# Side-chain replacements in a minibinder against chorismate mutase

The target was chorismate mutase from Alphaproteobacteria.

Target sequence: MADVRQGVDALDRALVLMLAERQRYMDAAARIKQNRDAVRDNARVEDVVAKVKAAAREVGLSEEIAEPVWRTLIEQCIAYEFTVWDRLRSGS

Starting binder sequence: SAEEELAESVRRTYRALKRFGVSDSKARTILENAVDAFLRDIKGNLSDEELAEIKRSAMRLIDELFSQ

Predicted complex (target, then binder):
Amino acid sequence: MADVRQGVDALDRALVLMLAERQRYMDAAARIKQNRDAVRDNARVEDVVAKVKAAAREVGLSEEIAEPVWRTLIEQCIAYEFTVWDRLRSGS
Amino acid sequence: SAEEELAESVRRTYRALKRFGVSDSKARTILENAVDAFLRDIKGNLSDEELAEIKRSAMRLIDELFSQ
């Protein structure tokens, strides 16, 4: 049990680092997108989810785990991107 | 510029992948996929010609990072 818990903790740290790098793309996108409506694209949300599910199948990650996790992640990242987009253009 | 933003993100992702000890083969694939995903996200904000140029620049950067 202790060995399993230590392994999971190490993986979680790696996941956090990769999510931080994913977050930086939202920062970049907020600088580039010319209007606020470009931040959310629901068709692209579904495309990302489909690709994540395909990737999950390929590596043996349960799609039942992957889909709700990525849907939550995408929503939080969109909300974050809105805050960056608004901040960069504050006063308008 | 979009080119500069993507280049910075690629370098940051590269450094993170190297820190984890991810194999060069897997790291290259991850970076190429990240470039493609980012360009799809911003597609409507730039011309097709600009997107193609940015992609070529990003792929050259990836090649450079893994040739060192």
């Amino acid at each position: 049990m202790a060995d399993v818990r230590q392994g999971v903790d190490a993986l979680d740290r790696a996941l956090v680092l990769m999510l931080a790098e994913r977050q930086r793309y939202m920062d970049a996108a907020a600088r580039i997108k010319q209007n606020r409506d470009a931040v959310r694209d629901n068709a692209r949300v579904e495309d990302v989810v489909a690709k994540v599910k395909a990737a999950a199948r390929e590596v043996g990650l349960s799609e039942e785990i992957a889909e709700p996790v990525w849907r939550t992640l995408i929503e939080q990242c969109i909300a974050y991107e809105f805050t960056v987009w608004d901040r960069l253009r504050s006063g308008s | 510029s979009a080119e500069e933003e993507l280049a910075e993100s690629v370098r940051r992702t590269y450094r993170a992948l190297k820190r984890f000890g991810v194999s060069d083969s897997k790291a290259r694939t991850i970076l190429e996929n990240a470039v493609d995903a980012f360009l799809r996200d911003i597609k409507g904000n730039l011309s097709d010609e600009e997107l193609a140029e940015i992609k070529r620049s990003a792929m050259r950067l990836i090649d450079e990072l893994f040739s060192q």

All structures were computed rather than measured, as was every judgement of whether a replacement strengthened, weakened or preserved binding.

## Round 1: T13M and F20M

The T13M and F20M replacements together were predicted to hurt binding relative to the starting design. In binder helix 1, T13 had hydrogen-bonded to target Y25, and F20 had rested against target A14, L17 and M18. The variant could not be placed reliably on the target. Methionine offers neither a hydroxyl nor a flat ring, so either replacement could have been responsible.

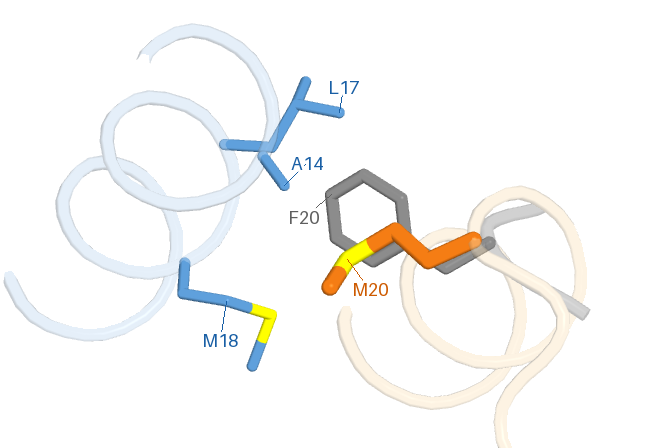
F20M beside target A14, L17 and M18, with the old side chain in gray, the new one in orange and target residues in blue. Each close-up shows one of several predicted models, with close polar atoms joined by dashes; a bond that most other predictions lack is treated as absent in the text.

## Round 2: T13R and R40G

The variant with T13R and R40G was expected to bind far less strongly than the current lead, still the starting design. R40, in binder helix 2, had lain near the like charge of target K51, so its removal might have eased a repulsion. However, no dependable binding mode emerged. Arginine may have been too long to replace the threonine at target Y25, and glycine may have destabilized helix 2.

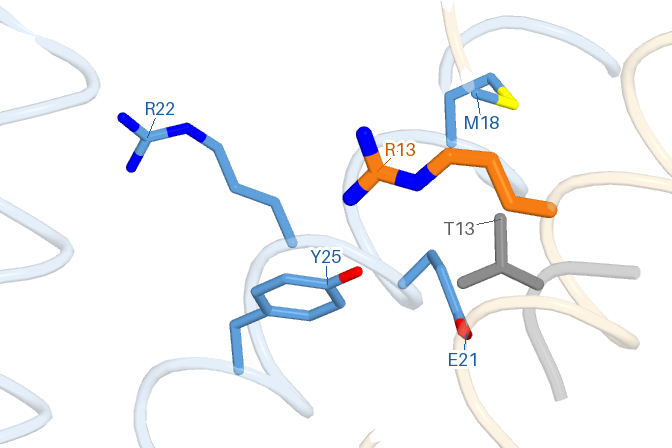
T13R with target M18, E21, R22 and Y25.

## Round 3: F38W

The computed outcome of F38W for engagement of the target was a large loss. F38, in binder helix 2, had nestled against target Y25, A28, A29 and I32, a largely nonpolar helical surface. With tryptophan, the binder's placement became uncertain. The larger ring was apparently hard to accommodate in the context of the starting sequence.

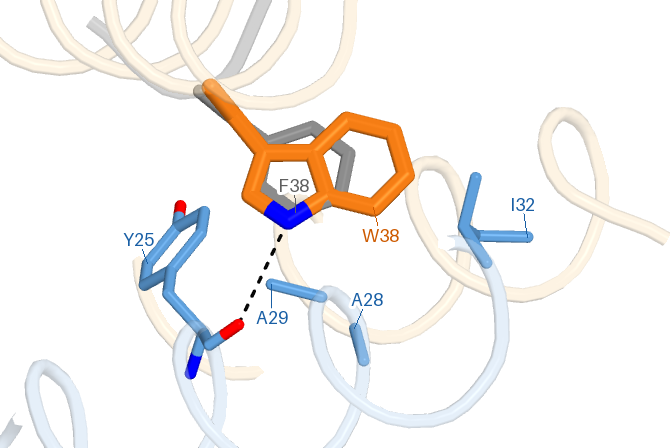
F38W against target Y25, A28, A29 and I32.

## Round 4: R12N and I42Y

The binder with R12N and I42Y was predicted to bind much less avidly than the current lead. Binder R12 had lain along target E21 and R24, forming a salt bridge with the former despite the like charge of the latter. Binder I42 had touched target A29 and I32. No trustworthy complex was obtained, but the lost ion pair and the bulk of tyrosine were both plausible causes.

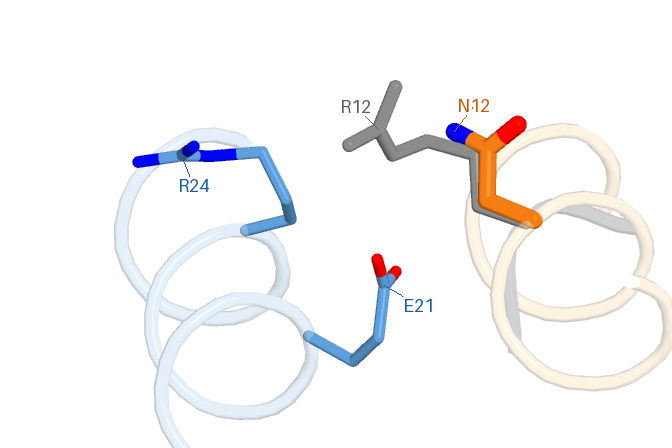
R12N near target E21 and R24, with the variant superimposed on the earlier design's pose.

## Round 5: A37D and N45S

For A37D with N45S, the predicted outcome was a gain of affinity. In binder helix 2, A37 had only grazed target R44, whereas D37 formed a salt bridge with target K51. Binder S45 kept a hydrogen bond to the backbone of target Q34, a loop residue, and leaned on target I32 where N45 had leaned on target K33. The new charge pairing was a likely contributor, although neither replacement was tested alone. Both were carried forward in the current lead.

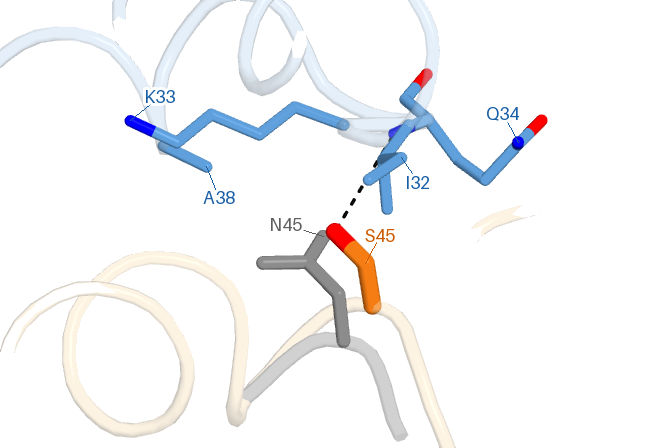
N45S among target I32, K33, Q34 and A38.

## Round 6: F20E and D41S

The combination of F20E and D41S was computed to impair binding. Binder E20 scarcely reached target A14, L17 and M18, the nonpolar patch that phenylalanine had covered. Binder S41 still touched target R44 and removed a like charge near target E81, but gave up the salt bridges of D41 with target K33 and R44. Binder S45 also lost its hydrogen bond to the target Q34 backbone. These losses seemingly outweighed new contacts from binder A16 to target E21 and binder D37 to target R44.

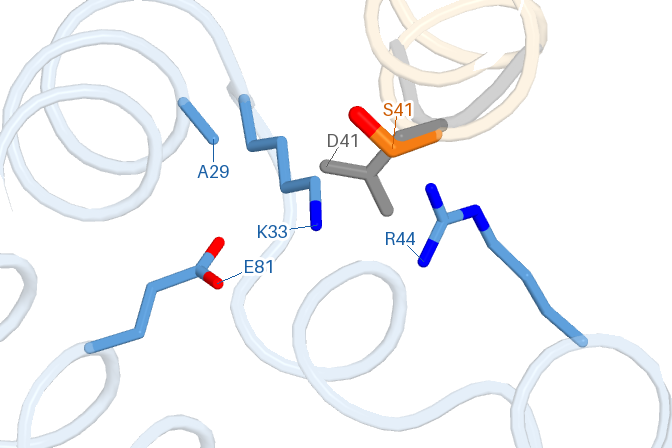
D41S with target A29, K33, R44 and E81.

## Round 7: A16L and R40D

The variant with A16L and R40D was expected to bind far more strongly than the current lead. In binder helix 1, A16 had hardly reached target M18 and E21, whereas the longer L16 lay against both and against target L17. In helix 2, R40D exchanged a like-charge approach to target K51 for a salt bridge with target R44, although the aspartate lay near target D47. Fuller nonpolar contact and better charge matching may both have contributed, and both replacements were retained.

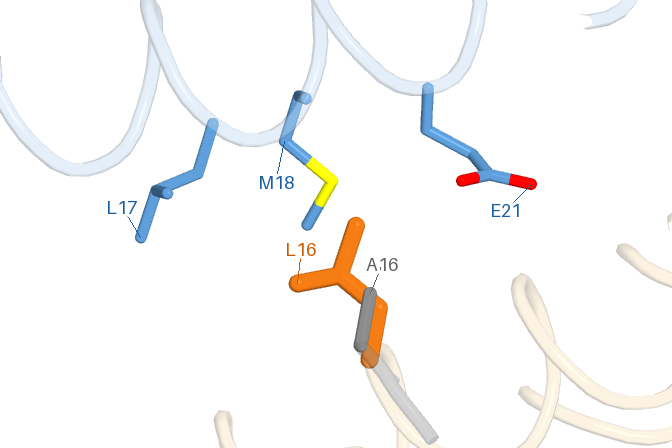
A16L beside target L17, M18 and E21.

## Round 8: E5K and D40E

The modelled effect of E5K with D40E on target engagement was a large loss. Binder E5, early in helix 1, had contacted target A28, R31 and I32 and formed a salt bridge with R31. Lysine lost the I32 contact and set a positive charge beside that arginine. Binder E40 still touched target R44 but lacked the salt bridge made by aspartate, suggesting that side-chain length mattered as well as charge.

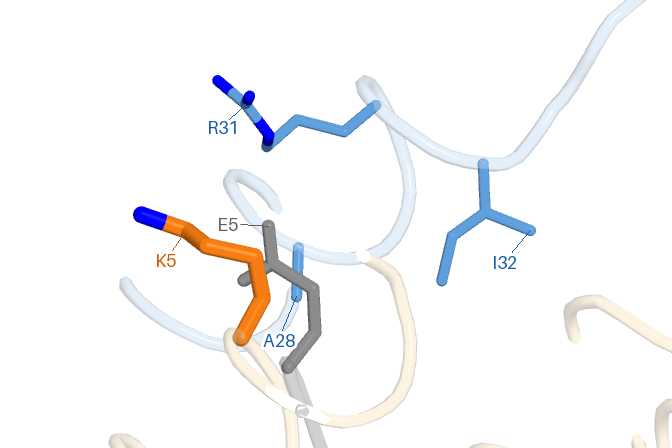
E5K near target A28, R31 and I32.

## Round 9: I42D

The binder with I42D was predicted to hold the target far less avidly than the current lead. Binder I42 had fitted against target A29, I32 and K33, and the aspartate variant had no well-defined bound position. Despite the nearby lysine, this site appeared to need nonpolar contact, probably because burying a carboxylate against alanine and isoleucine strips it of water with little compensation.

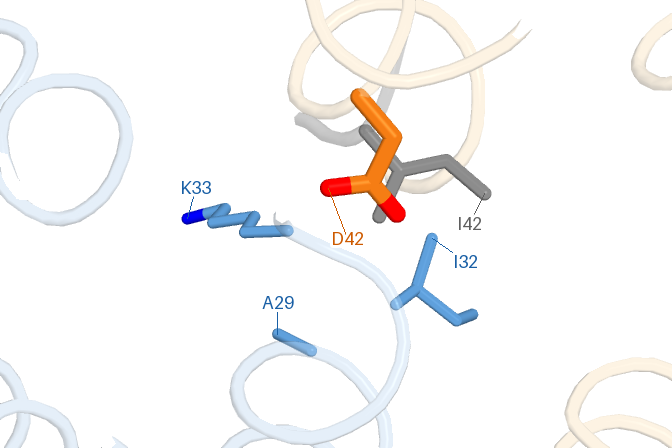
I42D against target A29, I32 and K33.

## Round 10: S25D and M59I

For S25D with M59I, the prediction was essentially no change in affinity. Neither binder position 25, in helix 2, nor position 59, in helix 3, made persistent contact with the target before or after replacement. A backbone hydrogen bond from binder S9 to target Y25 disappeared without evident cost. The current lead was kept.

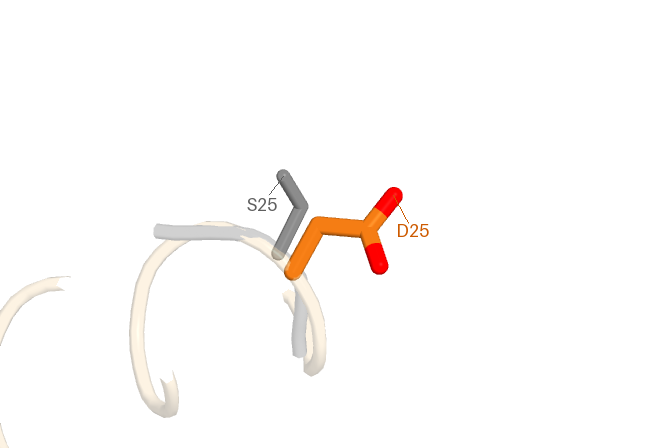
S25D, with no target residue near enough to be drawn.

## Round 11: A2Q

The A2Q replacement was predicted to weaken binding. At the start of binder helix 1, both alanine and glutamine touched target I32. Elsewhere, binder E5 lost contact with target A28 and I32, and binder S9 lost its backbone hydrogen bond to target Y25, while binder S45 and L46 gained contact with target K33 and I32, respectively. The larger side chain may have nudged helix 1 out of its preferred position.

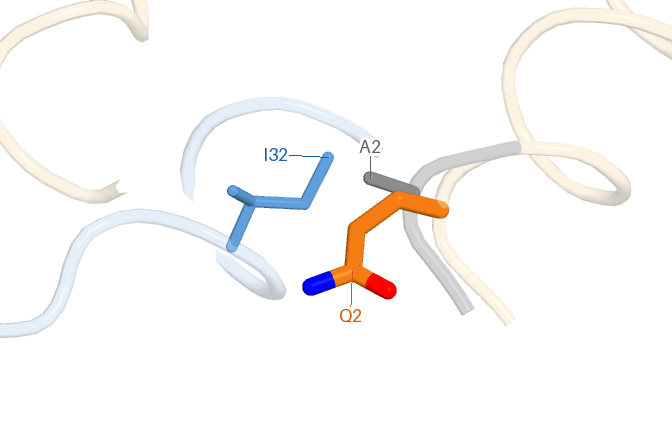
A2Q beside target I32.

## Round 12: E5R and L16F

The variant with E5R and L16F was expected to bind much less strongly than the current lead. As with lysine, arginine at binder position 5 turned the salt bridge with target R31 into a meeting of like charges. Binder F16 kept leucine's contacts with target L17 and M18 but lost that with target E21. The parallel with round 8 pointed to charge repulsion, although neither round isolated position 5.

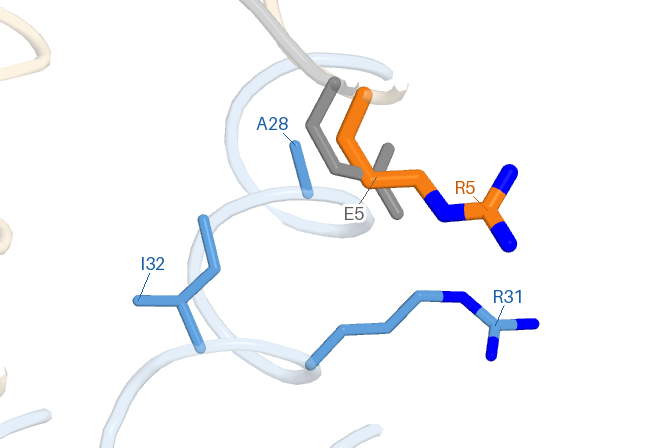
E5R with target A28, R31 and I32.

## Round 13: T13F and F38I

The computed consequence of T13F with F38I was a large loss of target engagement. In the current lead, binder T13 hydrogen-bonded to target E21 and Y25, which a phenylalanine side chain cannot do. The smaller, branched isoleucine may also have covered target Y25, A28, A29 and I32 less well than binder F38. The modelled complex was too uncertain to distinguish these explanations.

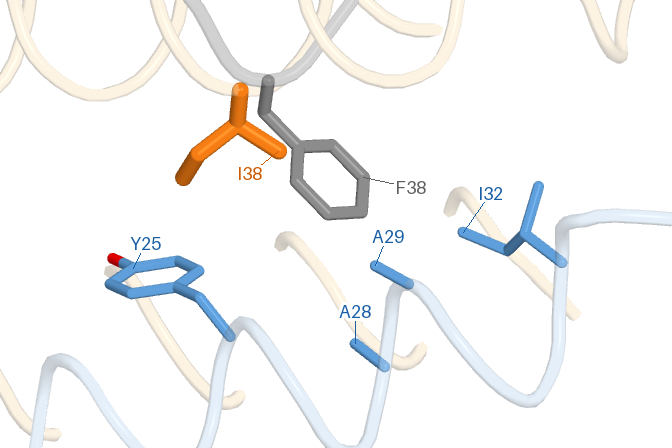
F38I against target Y25, A28, A29 and I32.

## Round 14: T13I and S45D

The binder with T13I and S45D was predicted to bind far less avidly than the current lead. Isoleucine preserved the branching of binder T13 but removed the hydroxyl that had bonded to target E21 and Y25. Aspartate introduced a charge where binder S45 had met target I32 and the backbone of target Q34. Either could have been costly, and the new contacts could not be assigned reliably.

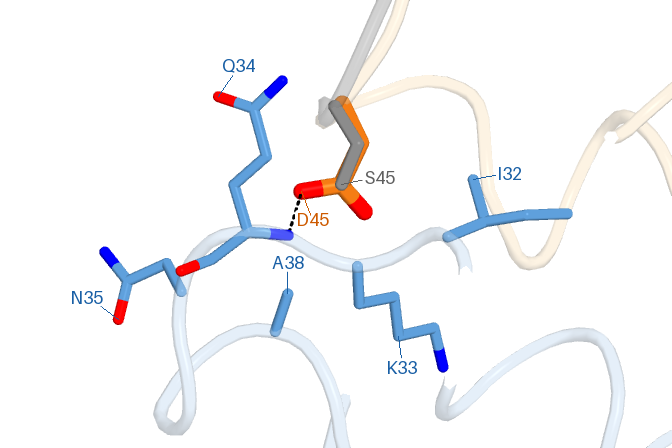
S45D among target I32, K33, Q34, N35 and A38.

## Round 15: S9L

For S9L, the predicted result was higher affinity. In binder helix 1, S9 had touched target Y25 and made a backbone hydrogen bond with it. Leucine lacked that bond but spread across target R24, Y25 and A28. The broader nonpolar contact presumably outweighed the accompanying changes, in which binder L16 lost contact with target L17 and binder R12 approached the like charge of target R24. This variant became the current lead.

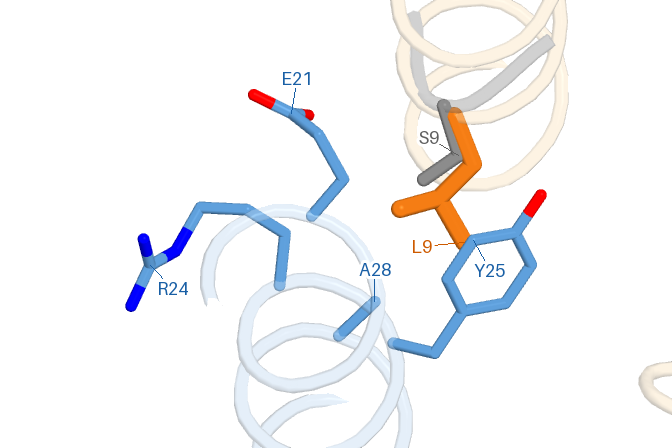
S9L with target E21, R24, Y25 and A28.

## Round 16: D37S and F38W

The D37S and F38W replacements together were computed to be roughly neutral for binding. Binder S37 lost the salt bridge with target K51, but kept a backbone hydrogen bond to target R44 and added a side-chain bond to it. Binder W38 retained the contacts with target Y25, A28, A29 and I32 and hydrogen-bonded to the Y25 backbone. The contrast with round 3 suggested that tolerance of tryptophan depended on D37S, on the replacements retained in between, or on both. The current lead was unchanged.

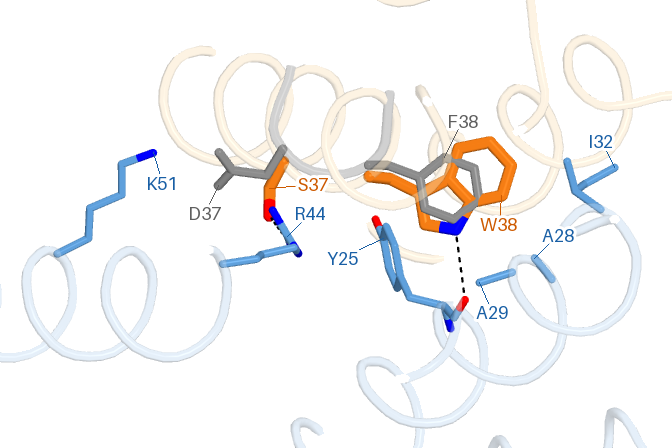
F38W and D37S with target Y25, A28, A29, I32, R44 and K51.

## Final design and target preferences

The best design was that of round 15, which carried S9L, A16L, A37D, R40D and N45S. It was predicted to bind far better than the starting design, and its interface was modelled with confidence.

Final binder sequence: SAEEELAELVRRTYRLLKRFGVSDSKARTILENAVDDFLDDIKGSLSDEELAEIKRSAMRLIDELFSQ

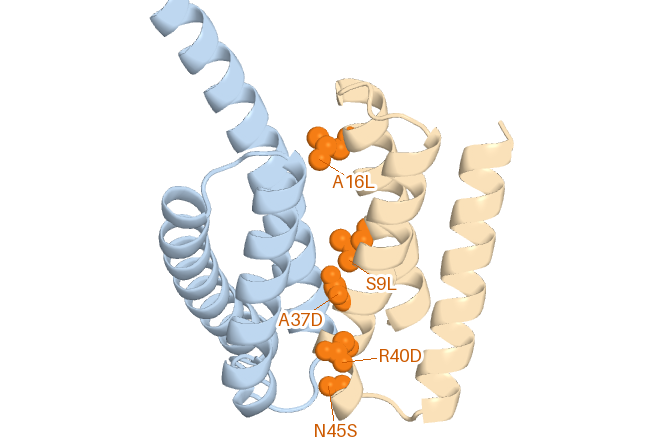
The whole final complex, with the target in pale blue, the binder in pale orange and side chains that differ from the start as orange spheres.

The predictions favored nonpolar coverage of the target's helical surface from A14 to I32. On binder helix 1, this meant leucine at positions 9 and 16 and phenylalanine at 20, with a small alanine at 2. On helix 2, it meant isoleucine at 42 and an aromatic ring at 38, where phenylalanine was the safer choice and tryptophan depended on context.

Among the polar positions, the predictions favored complementary charges: binder E5 opposite target R31, binder R12 opposite target E21, and aspartates at binder positions 37, 40 and 41 facing target K33, R44 and K51. Small hydroxyl-bearing residues suited binder position 13, beside target Y25, and position 45, beside the target Q34 backbone. Many of these preferences were inferred from paired replacements and were correspondingly less certain.

The clearest features to avoid, each tested alone, were aspartate at binder position 42 and the larger glutamine at 2. Predicted binding also fell in every variant that placed a positive charge at binder position 5, removed the ring at 20, or exchanged T13 for a larger side chain without a hydroxyl.